Researcher: How does an antibody grip a surface where exposed phenylalanines lie beside acidic side chains and open stretches of backbone? It has to cover the greasy rings while giving their polar neighbours either water or a partner. That is the problem posed by this carrier domain-containing protein from Actinomycetes, whose sequence here may be a single domain.

Target: MTEIDQGGLSRAEVEKRVAAIWSDVLHMPQDRPDATFFELQGQSISAVRIITRIEDELGVVVDVGLIFEDPDLATFTAAVVAAAGQDAQAAKPA

Starting antibody Fv: VH: QVQLVQSGAEVKKPGSSVKVSCKASGGTFSKAIIHWVRQAPGQGLEWMGIIAPKGGMIYYNQRFKGRVTITADESTSTAYMELSSLRSEDTAVYYCARSDPKSKSGSGLPVWGQGTLVTVSS VL: DIVMTQTPLSLSVTPGQPASISCRSSQSLLRSDGKNYLHWYLQKPGQSPQLLIYEASNRASGVPDRFSGSGSGTDFTLKISRVEAEDVGVYYCMQAVKLPYTFGQGTKLEIK

Predicted starting complex, target first:
């Protein structure tokens, strides 16, 4: 597993934290792991809460355009992990 | 089978507002993603904004900051775009277009309205 | 914003000959799902745009197989193997990877 050095967070920790934020905000039931944002009754305030918490807690900026694609948790998590890798490279000294 | 039918052409004076409607038929409106795109005479396509009627999610191109309002009415399967403080440079054909993220074309726009010509002249 | 640059901006083609249109983006259009969020549209004279190619290389429903798309990341190509009179119009590439979505300037195809 590729480790993402984002303030000491591994890729596994990022994935765990994203899942926690997503499940909390959307009230995701355990028996629907493949439910999508809109299937979980996500709304604009839900999207803002998720993205804001990810930025505040993980330091990762996520494009809101991703939410318009109606992702499930797995798809959204993969996008956050990818964005975390990009942020780590952008923060490196020249 | 999915169709988007837009309101008719409008002639407006500078400083006024215009509201263009886009009525969807076929498919499920609550699953649709509606985009607004304009095209000035002889010019290219300019993306204005997007709405997901389910969830009320909207994003505006910042080039139109404060002048564009996009809404949708699920009960009539109609999306709207309102452009305020009109100037002559806003003369264009205004299109609505639909994507369905769960379809094969994803974020591609397979369905477009017929376009609405808005002419801004003094 | 992601800048989309098309070349050429205009081309004139003898019927039956091939045509090629380039689209370059200022940022990668490839997401972690392995898809390129790049779409091609044709706007025939007096008509609304119509989807030709989605996700860089997939033909939309009803699009003839003489149209093909290729490329990945930042460099994309639309090819017409044998241009027909009905292919006249303006071709646009569009990125849908990052808001605000953006179009290329357009490439006008004419028959000579």
């Amino acid at each position: 597993m590729t480790e993402i050095d984002q303030g000491g967070l591994s890729r596994a920790e990022v994935e765990k934290r994203v899942a926690a934020i997503w499940s909390d905000v959307l009230h995701m039931p355990q028996d629907r792991p493949d439910a999508t944002f809109f299937e979980l009754q996500g709304q604009s305030i839900s999207a803002v809460r998720i993205i804001t918490r990810i930025e505040d807690e993980l330091g990762v900026v996520v494009d809101v355009g991703l939410i318009f694609e109606d992702p499930d948790l797995a798809t959204f998590t993969a996008a956050v992990v990818a964005a975390a890798g990009q942020d780590a490279q952008a923060a490196k000294p020249a | 089978q999915v169709q988007l039918v837009q309101s008719g052409a409008e002639v407006k004076k500078p400083g006024s507002s215009v509201k263009v409607s886009c009525k969807a038929s076929g498919g499920t409106f609550s699953k649709a993603i509606i985009h607004w795109v304009r095209q000035a005479p002889g010019q290219g396509l300019e993306w204005m904004g997007i709405i997901a009627p389910k969830g009320g999610m909207i994003y505006y191109n910042q080039r139109f900051k404060g002048r564009v309002t996009i809404t949708a009415d699920e009960s009539t399967s109609t999306a709207y775009m309102e452009l305020s403080s009109l100037r002559s440079e806003d003369t264009a054909v205004y299109y609505c277009a639909r994507s369905d993220p769960k379809s094969k074309s994803g974020s591609g726009l397979p369905v477009w309205g017929q376009g609405t010509l808005v002419t801004v002249s003094s | 914003d992601i800048v989309m640059t098309q070349t050429p901006l205009s081309l004139s083609v003898t019927p039956g000959q091939p045509a090629s249109i380039s689209c370059r983006s200022s940022q990668s259009l490839l997401r972690s799902d392995g898809k390129n969020y790049l779409h091609w549209y044709l706007q025939k004279p007096g008509q609304s745009p119509q989807l030709l190619i989605y996700e860089a290389s997939n033909r939309a429903s009803g699009v003839p197989d003489r149209f093909s798309g290729s490329g990945s990341g930042t460099d994309f190509t639309l090819k017409i193997s044998r241009v027909e009179a009905e292919d006249v119009g303006v071709y646009y590439c569009m990125q849908a990877v990052k808001l605000p979505y953006t179009f290329g300037q357009g490439t006008k195809l004419e028959i000579k």

Modeller: All the structures and binding effects here are computed estimates, with no experimental test behind them. Numbering runs sequentially along each chain rather than following an antibody scheme.

Researcher: The first trial is light-chain L99G, in CDR-L3. The leucine rests against target V64, G65 and F68. What happens?

Modeller: A large predicted loss, with no reliable binding pose. Glycine probably leaves that hydrophobic patch uncovered and may loosen the loop. The starting design remains the current lead.

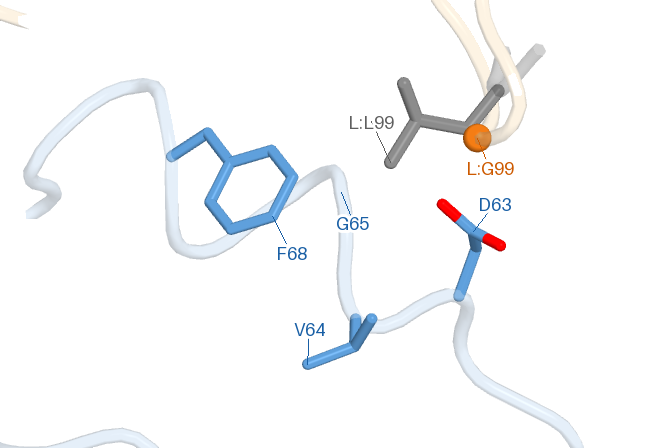
Light-chain L99G, with the old side chain in gray, the new residue in orange, and target D63, V64, G65 and F68 in blue. Here and below, any dashes link polar atoms that lie close in one sampled model; the discussion ignores those that don't recur across predictions.

Researcher: What about heavy-chain S107T, in CDR-H3, where serine only grazes target E69?

Modeller: That brings a predicted gain and becomes the current lead. Threonine sits more fully against E69, suggesting that its extra methyl group fills a small gap while the hydroxyl is retained.

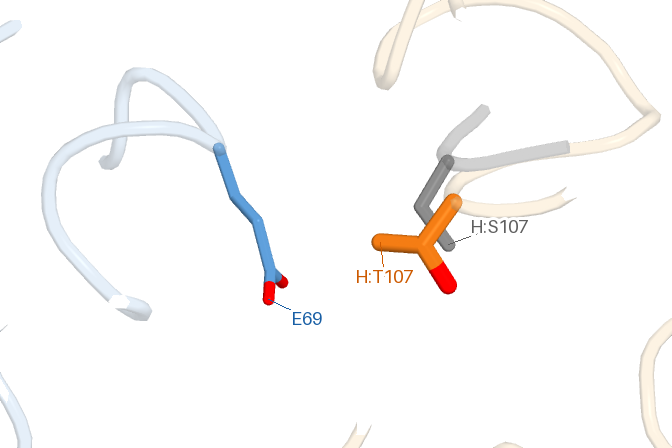
Heavy-chain S107T beside target E69.

Researcher: Heavy-chain M57, in CDR-H2, touches target F37, F38, S44, A47, I67 and F68. How does M57N fare?

Modeller: It gives a predicted loss, so methionine stays. Asparagine meets target Q43, S44 and F68 and hydrogen-bonds to the S44 backbone, but gives up the rest. That bond apparently cannot repay the loss of a long, flexible, hydrophobic side chain.

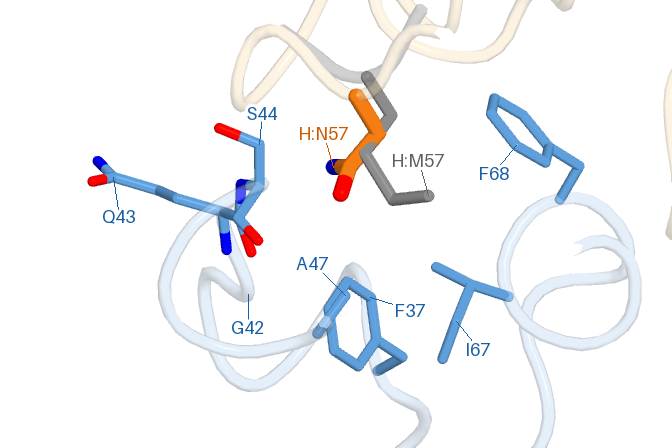
Heavy-chain M57N among target F37, Q43, S44, A47, I67 and F68.

Researcher: Next is heavy-chain I33S/A52I. I33, in CDR-H1, brushes target F68, while A52, in CDR-H2, lies against F38 and F68.

Modeller: The predicted loss is large, and the antibody cannot be placed with confidence. Isoleucine may crowd the rings where alanine fits, though either replacement could be responsible. Neither is kept.

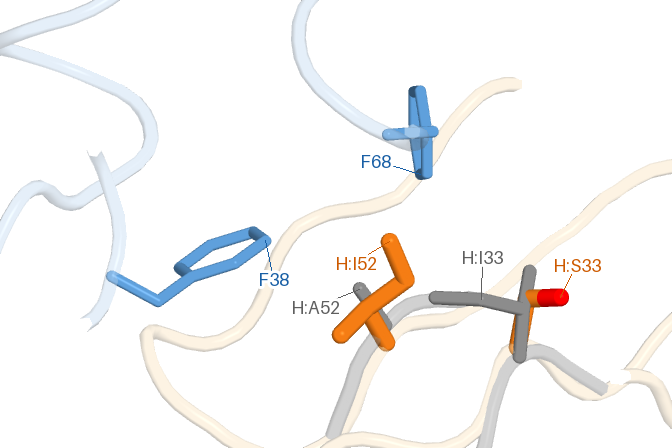
Heavy-chain I33S/A52I laid onto the earlier design's pose, with target F38 and F68.

Researcher: And heavy-chain G55N with light-chain Y101R? The glycine, in CDR-H2, makes a backbone-to-backbone hydrogen bond with target S44, and the tyrosine, in CDR-L3, just reaches target G65.

Modeller: Together they yield a predicted gain, and both enter the current lead. Heavy-chain N55 contacts target F38 and G42 and hydrogen-bonds to the G42 backbone, while light-chain R101 has no persistent target contact. An amide plausibly suits this border between ring and loop, but its contribution is not isolated.

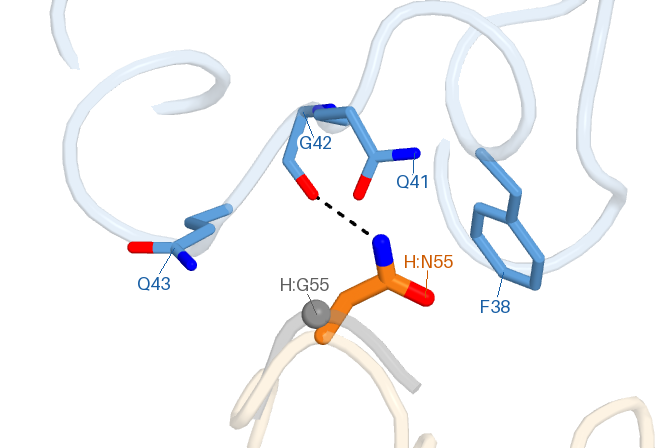
Heavy-chain G55N with target F38, Q41, G42 and Q43.

Researcher: Then comes heavy-chain N55P/T107Y, replacing that asparagine at target F38 and G42 and the threonine against E69.

Modeller: The pair is dropped after a large predicted loss. Proline touches target F38, G42 and Q43, and tyrosine still meets E69, but the G42 hydrogen bond disappears. Proline's inability to donate such a bond may matter, as may tyrosine's bulk.

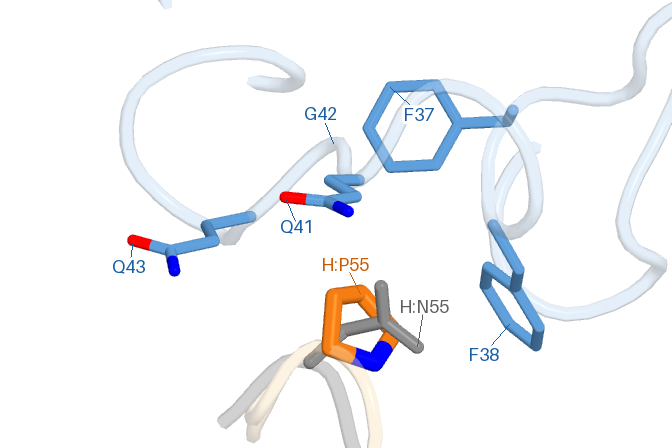
Heavy-chain N55P near target F37, F38, G42 and Q43.

Researcher: What of heavy-chain P101L with light-chain K35N? The CDR-H3 proline lies against target E69 and D70, and the CDR-L1 lysine has no lasting contact.

Modeller: Predicted binding is essentially unchanged, and the current lead stands. Leucine keeps those contacts and adds target F38, while light-chain N35 stays disengaged. Heavy-chain I33 and M57 lose F38 as A52 gains it, so the contacts may simply be redistributed.

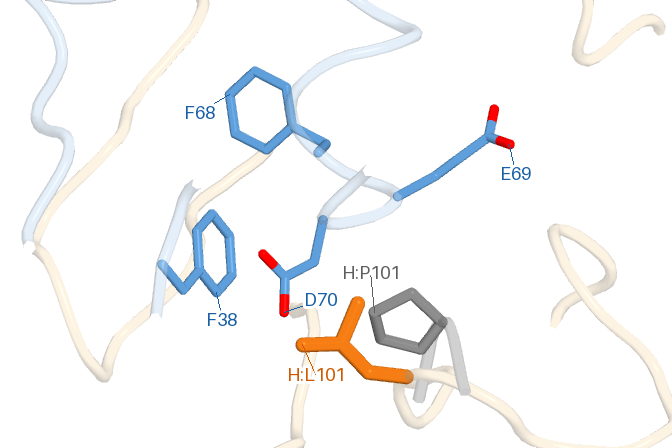
Heavy-chain P101L with target F38, F68, E69 and D70.

Researcher: Consider light-chain R31L/L99Y. R31, in CDR-L1, forms a salt bridge with target E69. L99 covers V64, G65 and F68, and its backbone hydrogen-bonds to target D63.

Modeller: A large predicted loss follows, with no dependable pose, so both are discarded. Leucine cannot make the salt bridge, and tyrosine may fit poorly at light-chain 99. The trial does not separate these explanations.

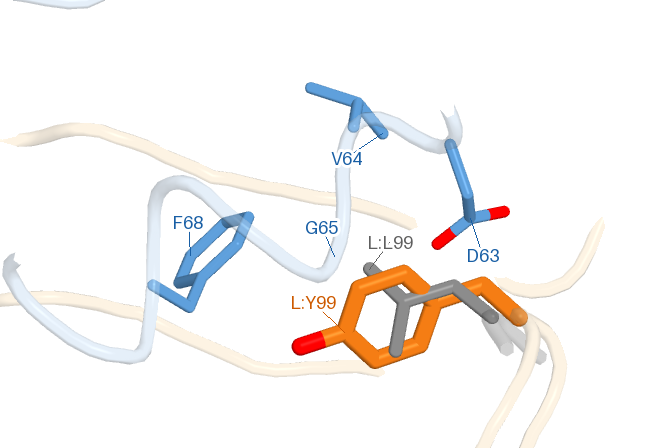
Light-chain L99Y laid onto the earlier design's pose, with target D63, V64, G65 and F68.

Researcher: How about heavy-chain I33R with light-chain Y37K? The isoleucine now contacts target F38, and the CDR-L1 tyrosine skims E69.

Modeller: This is a predicted gain, and the current lead takes both. Arginine lies against target F38 and F68 and hydrogen-bonds to the F68 backbone, while heavy-chain A52 and K54 regain F38. The new lysine still only skims E69. Arginine's long stem and polar tip seem well matched here, although added positive charge from either replacement could help near an acidic surface.

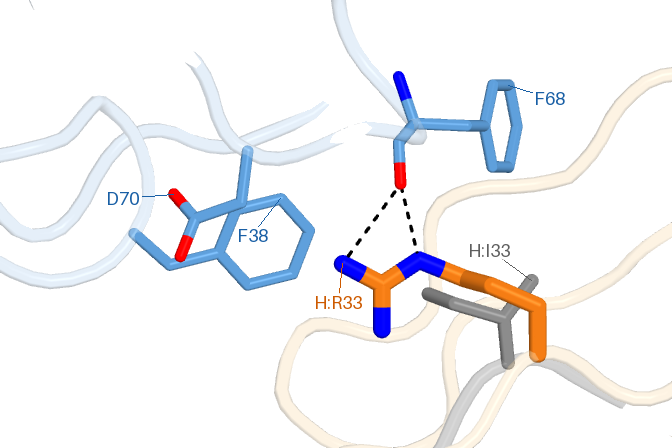
Heavy-chain I33R beside target F38, F68 and D70.

Researcher: Heavy-chain R33H/K102H replaces that arginine at target F38 and F68, plus a CDR-H3 lysine that touches target D70 and bonds to its backbone. The result?

Modeller: A predicted loss, so neither carries forward. H33 keeps arginine's kinds of contact, and H102 still touches and hydrogen-bonds to D70. However, heavy-chain A52 and M57 lose target F38. The shorter, mostly neutral histidines may offer less reach and less charge attraction.

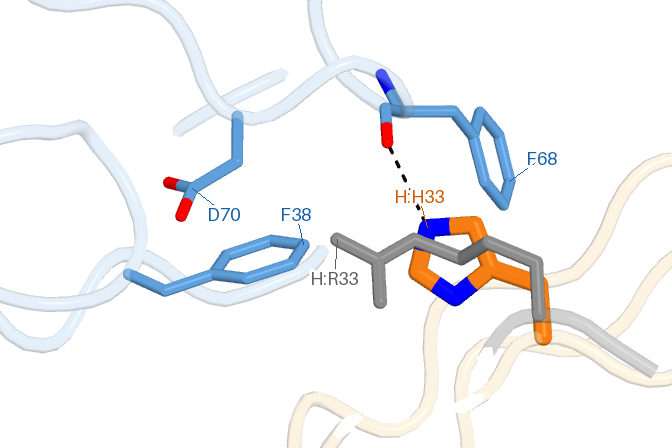
Heavy-chain R33H with target F38, F68 and D70.

Researcher: Next, heavy-chain N55Y/Y59Q, both in CDR-H2. N55 now touches target F38 and Q43 and bonds to the G42 backbone, while Y59 rests on target V64 and F68.

Modeller: The current lead holds, as this pair shows a predicted loss. Glutamine retains V64 and F68, but the new tyrosine keeps only F38, which heavy-chain R33, A52 and K54 all lose. Its ring may displace those neighbours as well as forfeiting the hydrogen bond, though Y59Q could also contribute.

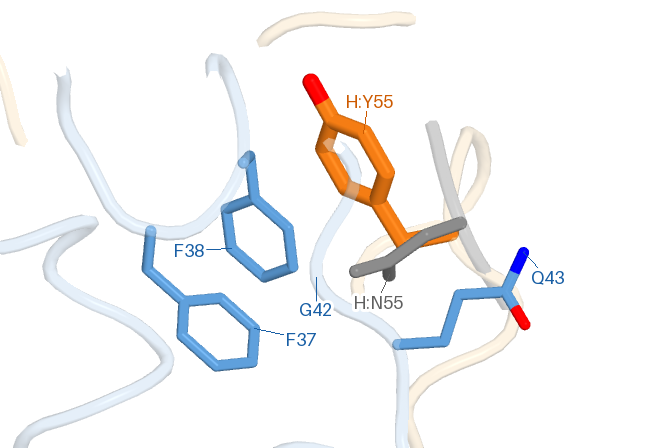
Heavy-chain N55Y near target F37, F38, G42 and Q43.

Researcher: What does heavy-chain R33S do alone, given arginine's contacts with target F38, F68 and the F68 backbone?

Modeller: It produces a predicted loss, and arginine stays. Serine hardly reaches F68, and heavy-chain A52 and K54 slip off F38. With no accompanying replacement, this shows that the predictions prefer arginine to serine here, probably because it spans the rings and reaches the backbone.

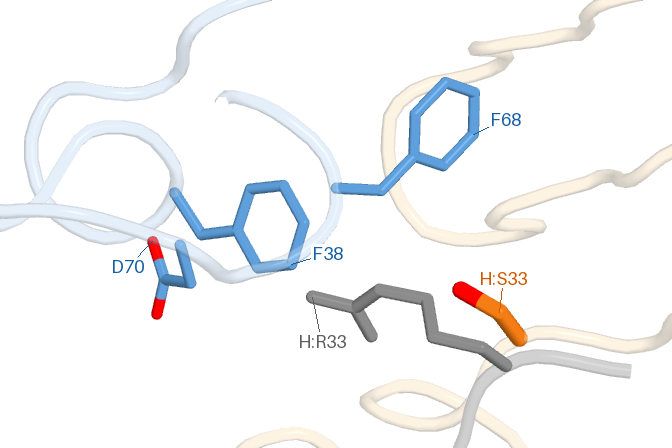
Heavy-chain R33S beside target F38, F68 and D70.

Researcher: And heavy-chain R33A/N55M? Both old residues touch target F38, and they bond to the backbone at F68 and G42, respectively.

Modeller: A loss is predicted, and the pair is set aside. Alanine makes no stable contact. Methionine reaches target F37, F38 and F68 and forms a backbone-to-backbone bond with S44, but the F68 and G42 bonds are gone. The extra hydrophobic contact seems insufficient to compensate.

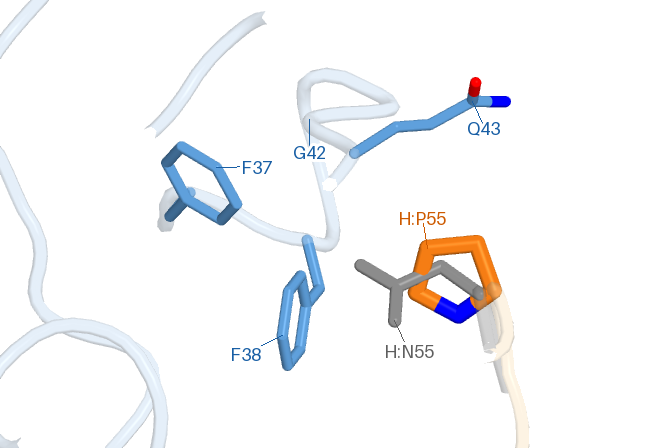
Heavy-chain N55P with target F37, F38, G42 and Q43.

Researcher: That pairing follows another trial on the same current lead, heavy-chain N55P with light-chain K98R. The asparagine holds target F38, Q43 and the G42 backbone, and the CDR-L3 lysine touches target D63. How does that one fare?

Modeller: It registers a predicted loss and is not kept. Arginine preserves the D63 contact and proline preserves F38 and Q43, but the G42 bond vanishes and heavy-chain K54 loses F38. Both trials containing N55P lose that bond, which suggests it matters, although neither tests proline alone.

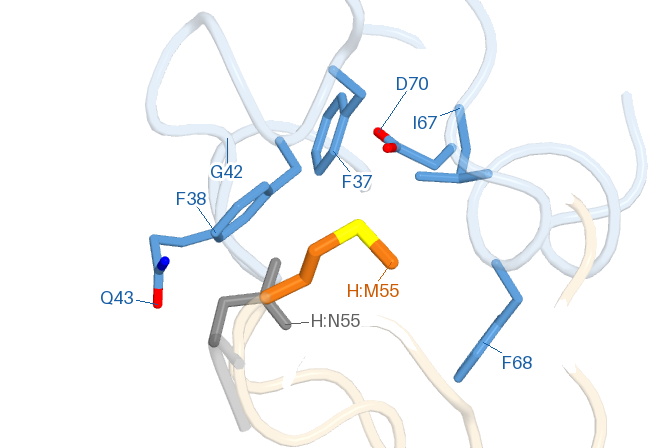
Heavy-chain N55M among target F37, F38, G42, Q43 and F68.

Researcher: What about heavy-chain I50Y/N55I? I50, in CDR-H2, sits against target F68, and N55 has its contacts at F38, G42 and Q43.

Modeller: The predicted loss is large, no trustworthy pose emerges, and the current lead stays. Tyrosine may be too bulky beside F68, while isoleucine lacks the amide that can bond to G42. Either could contribute.

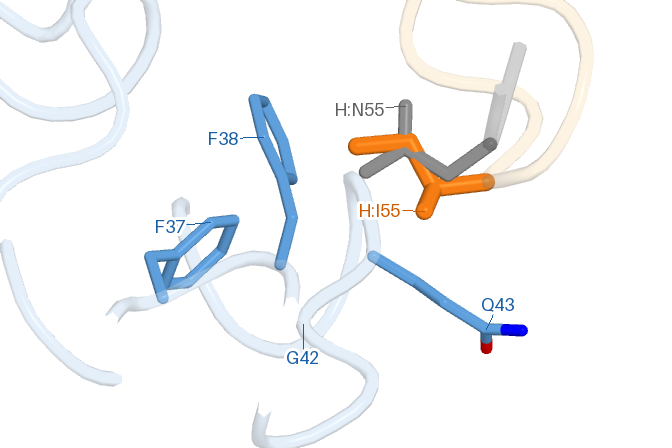
Heavy-chain N55I near target F37, F38, G42 and Q43.

Researcher: Now heavy-chain P101L with light-chain S32R. The proline contacts target E69, and the CDR-L1 serine contacts target A78.

Modeller: They bring a large predicted loss and are rejected. Leucine touches E69 and D70, and arginine meets target A82 instead of A78. Heavy-chain K102 loses its hold on D70, and light-chain L99 loses V64. Since P101L is tolerated in its earlier pairing, the bulky arginine is the likelier cause, though the surrounding design differs.

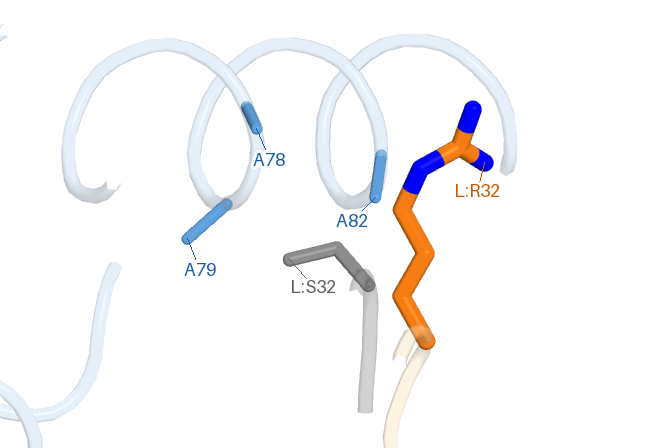
Light-chain S32R beside target A78, A79 and A82.

Researcher: How does heavy-chain N55Y/K102E fare? The old residues bond to the target backbone at G42 and D70, respectively.

Modeller: There is a large predicted loss, so neither is adopted. Tyrosine again touches only target F38, which heavy-chain R33, A52 and K54 lose. Glutamate finds no steady partner. Repulsion from target E69 and D70 may explain why this costs more than N55Y/Y59Q.

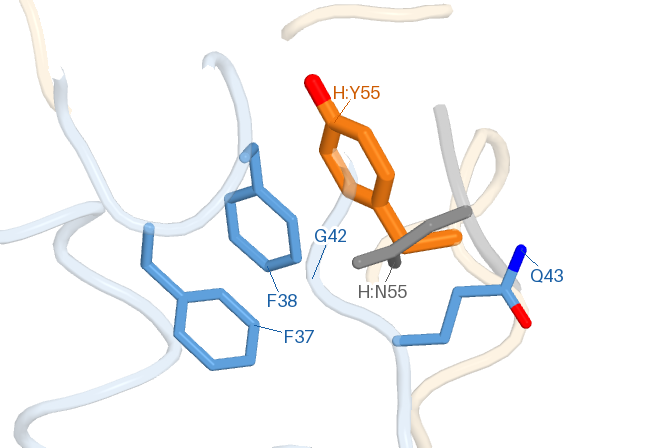
Heavy-chain N55Y with target F37, F38, G42 and Q43.

Researcher: And heavy-chain G56I/P101Q? The CDR-H2 glycine grazes target S44, and the proline rests on E69.

Modeller: That also ends in a large predicted loss. Isoleucine still only grazes S44. Glutamine leaves E69 to touch and hydrogen-bond to D70, while heavy-chain K102 loses its packing on D70 and K54 loses F38. Replacing glycine and proline may reshape both loops, but the contacts alone do not explain the size of the loss.

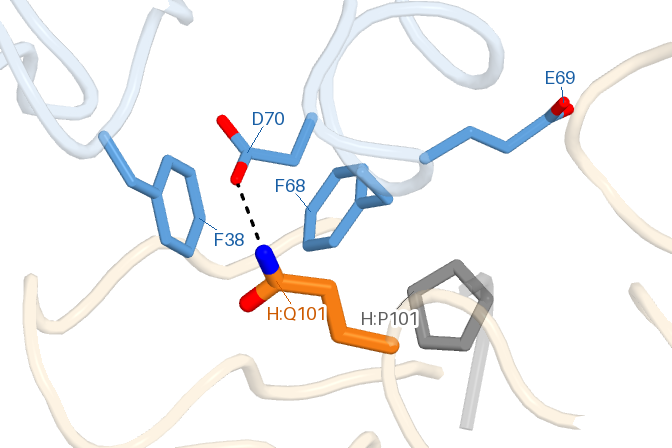
Heavy-chain P101Q with target F38, F68, E69 and D70.

Researcher: Which design is best overall?

Modeller: The one carrying heavy-chain I33R/G55N/S107T and light-chain Y37K/Y101R. It shows a large predicted gain over the start, with a confidently modelled interface.

Final design: VH: QVQLVQSGAEVKKPGSSVKVSCKASGGTFSKARIHWVRQAPGQGLEWMGIIAPKNGMIYYNQRFKGRVTITADESTSTAYMELSSLRSEDTAVYYCARSDPKSKSGTGLPVWGQGTLVTVSS VL: DIVMTQTPLSLSVTPGQPASISCRSSQSLLRSDGKNKLHWYLQKPGQSPQLLIYEASNRASGVPDRFSGSGSGTDFTLKISRVEAEDVGVYYCMQAVKLPRTFGQGTKLEIK

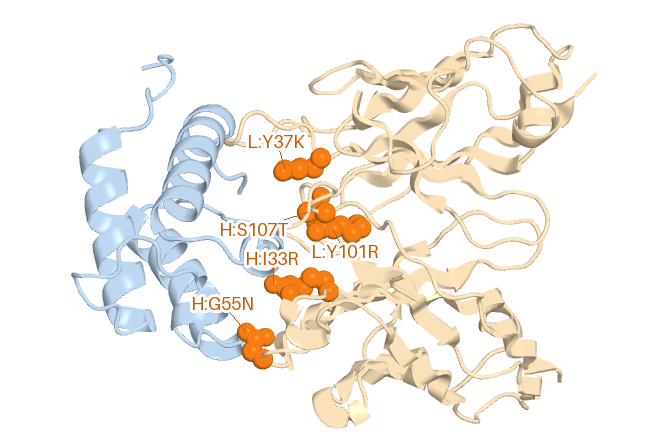
The whole final complex, with the target in pale blue, the binder in pale orange, and side chains that differ from the start as orange spheres.

Researcher: So what does this target want from a binder?

Modeller: The predictions favor close hydrophobic cover over target F38, V64 and F68, supplied by heavy-chain I50, a small A52, a flexible M57 and Y59, together with light-chain L99. Beside that cover, they favor side chains that both pack and bond to exposed backbone: heavy-chain R33 at target F68, and heavy-chain N55 at target G42. Along the acidic edge, they favor light-chain R31 and heavy-chain T107 at target E69, and heavy-chain K102 at target D70.

Single replacements argue against glycine at light-chain 99 and against short polar residues at heavy-chain 33 or 57. Paired replacements suggest, less firmly, keeping the amide at heavy-chain 55, avoiding negative charge at heavy-chain 102, and avoiding extra bulk at heavy-chain 50 and 52 and light-chain 32.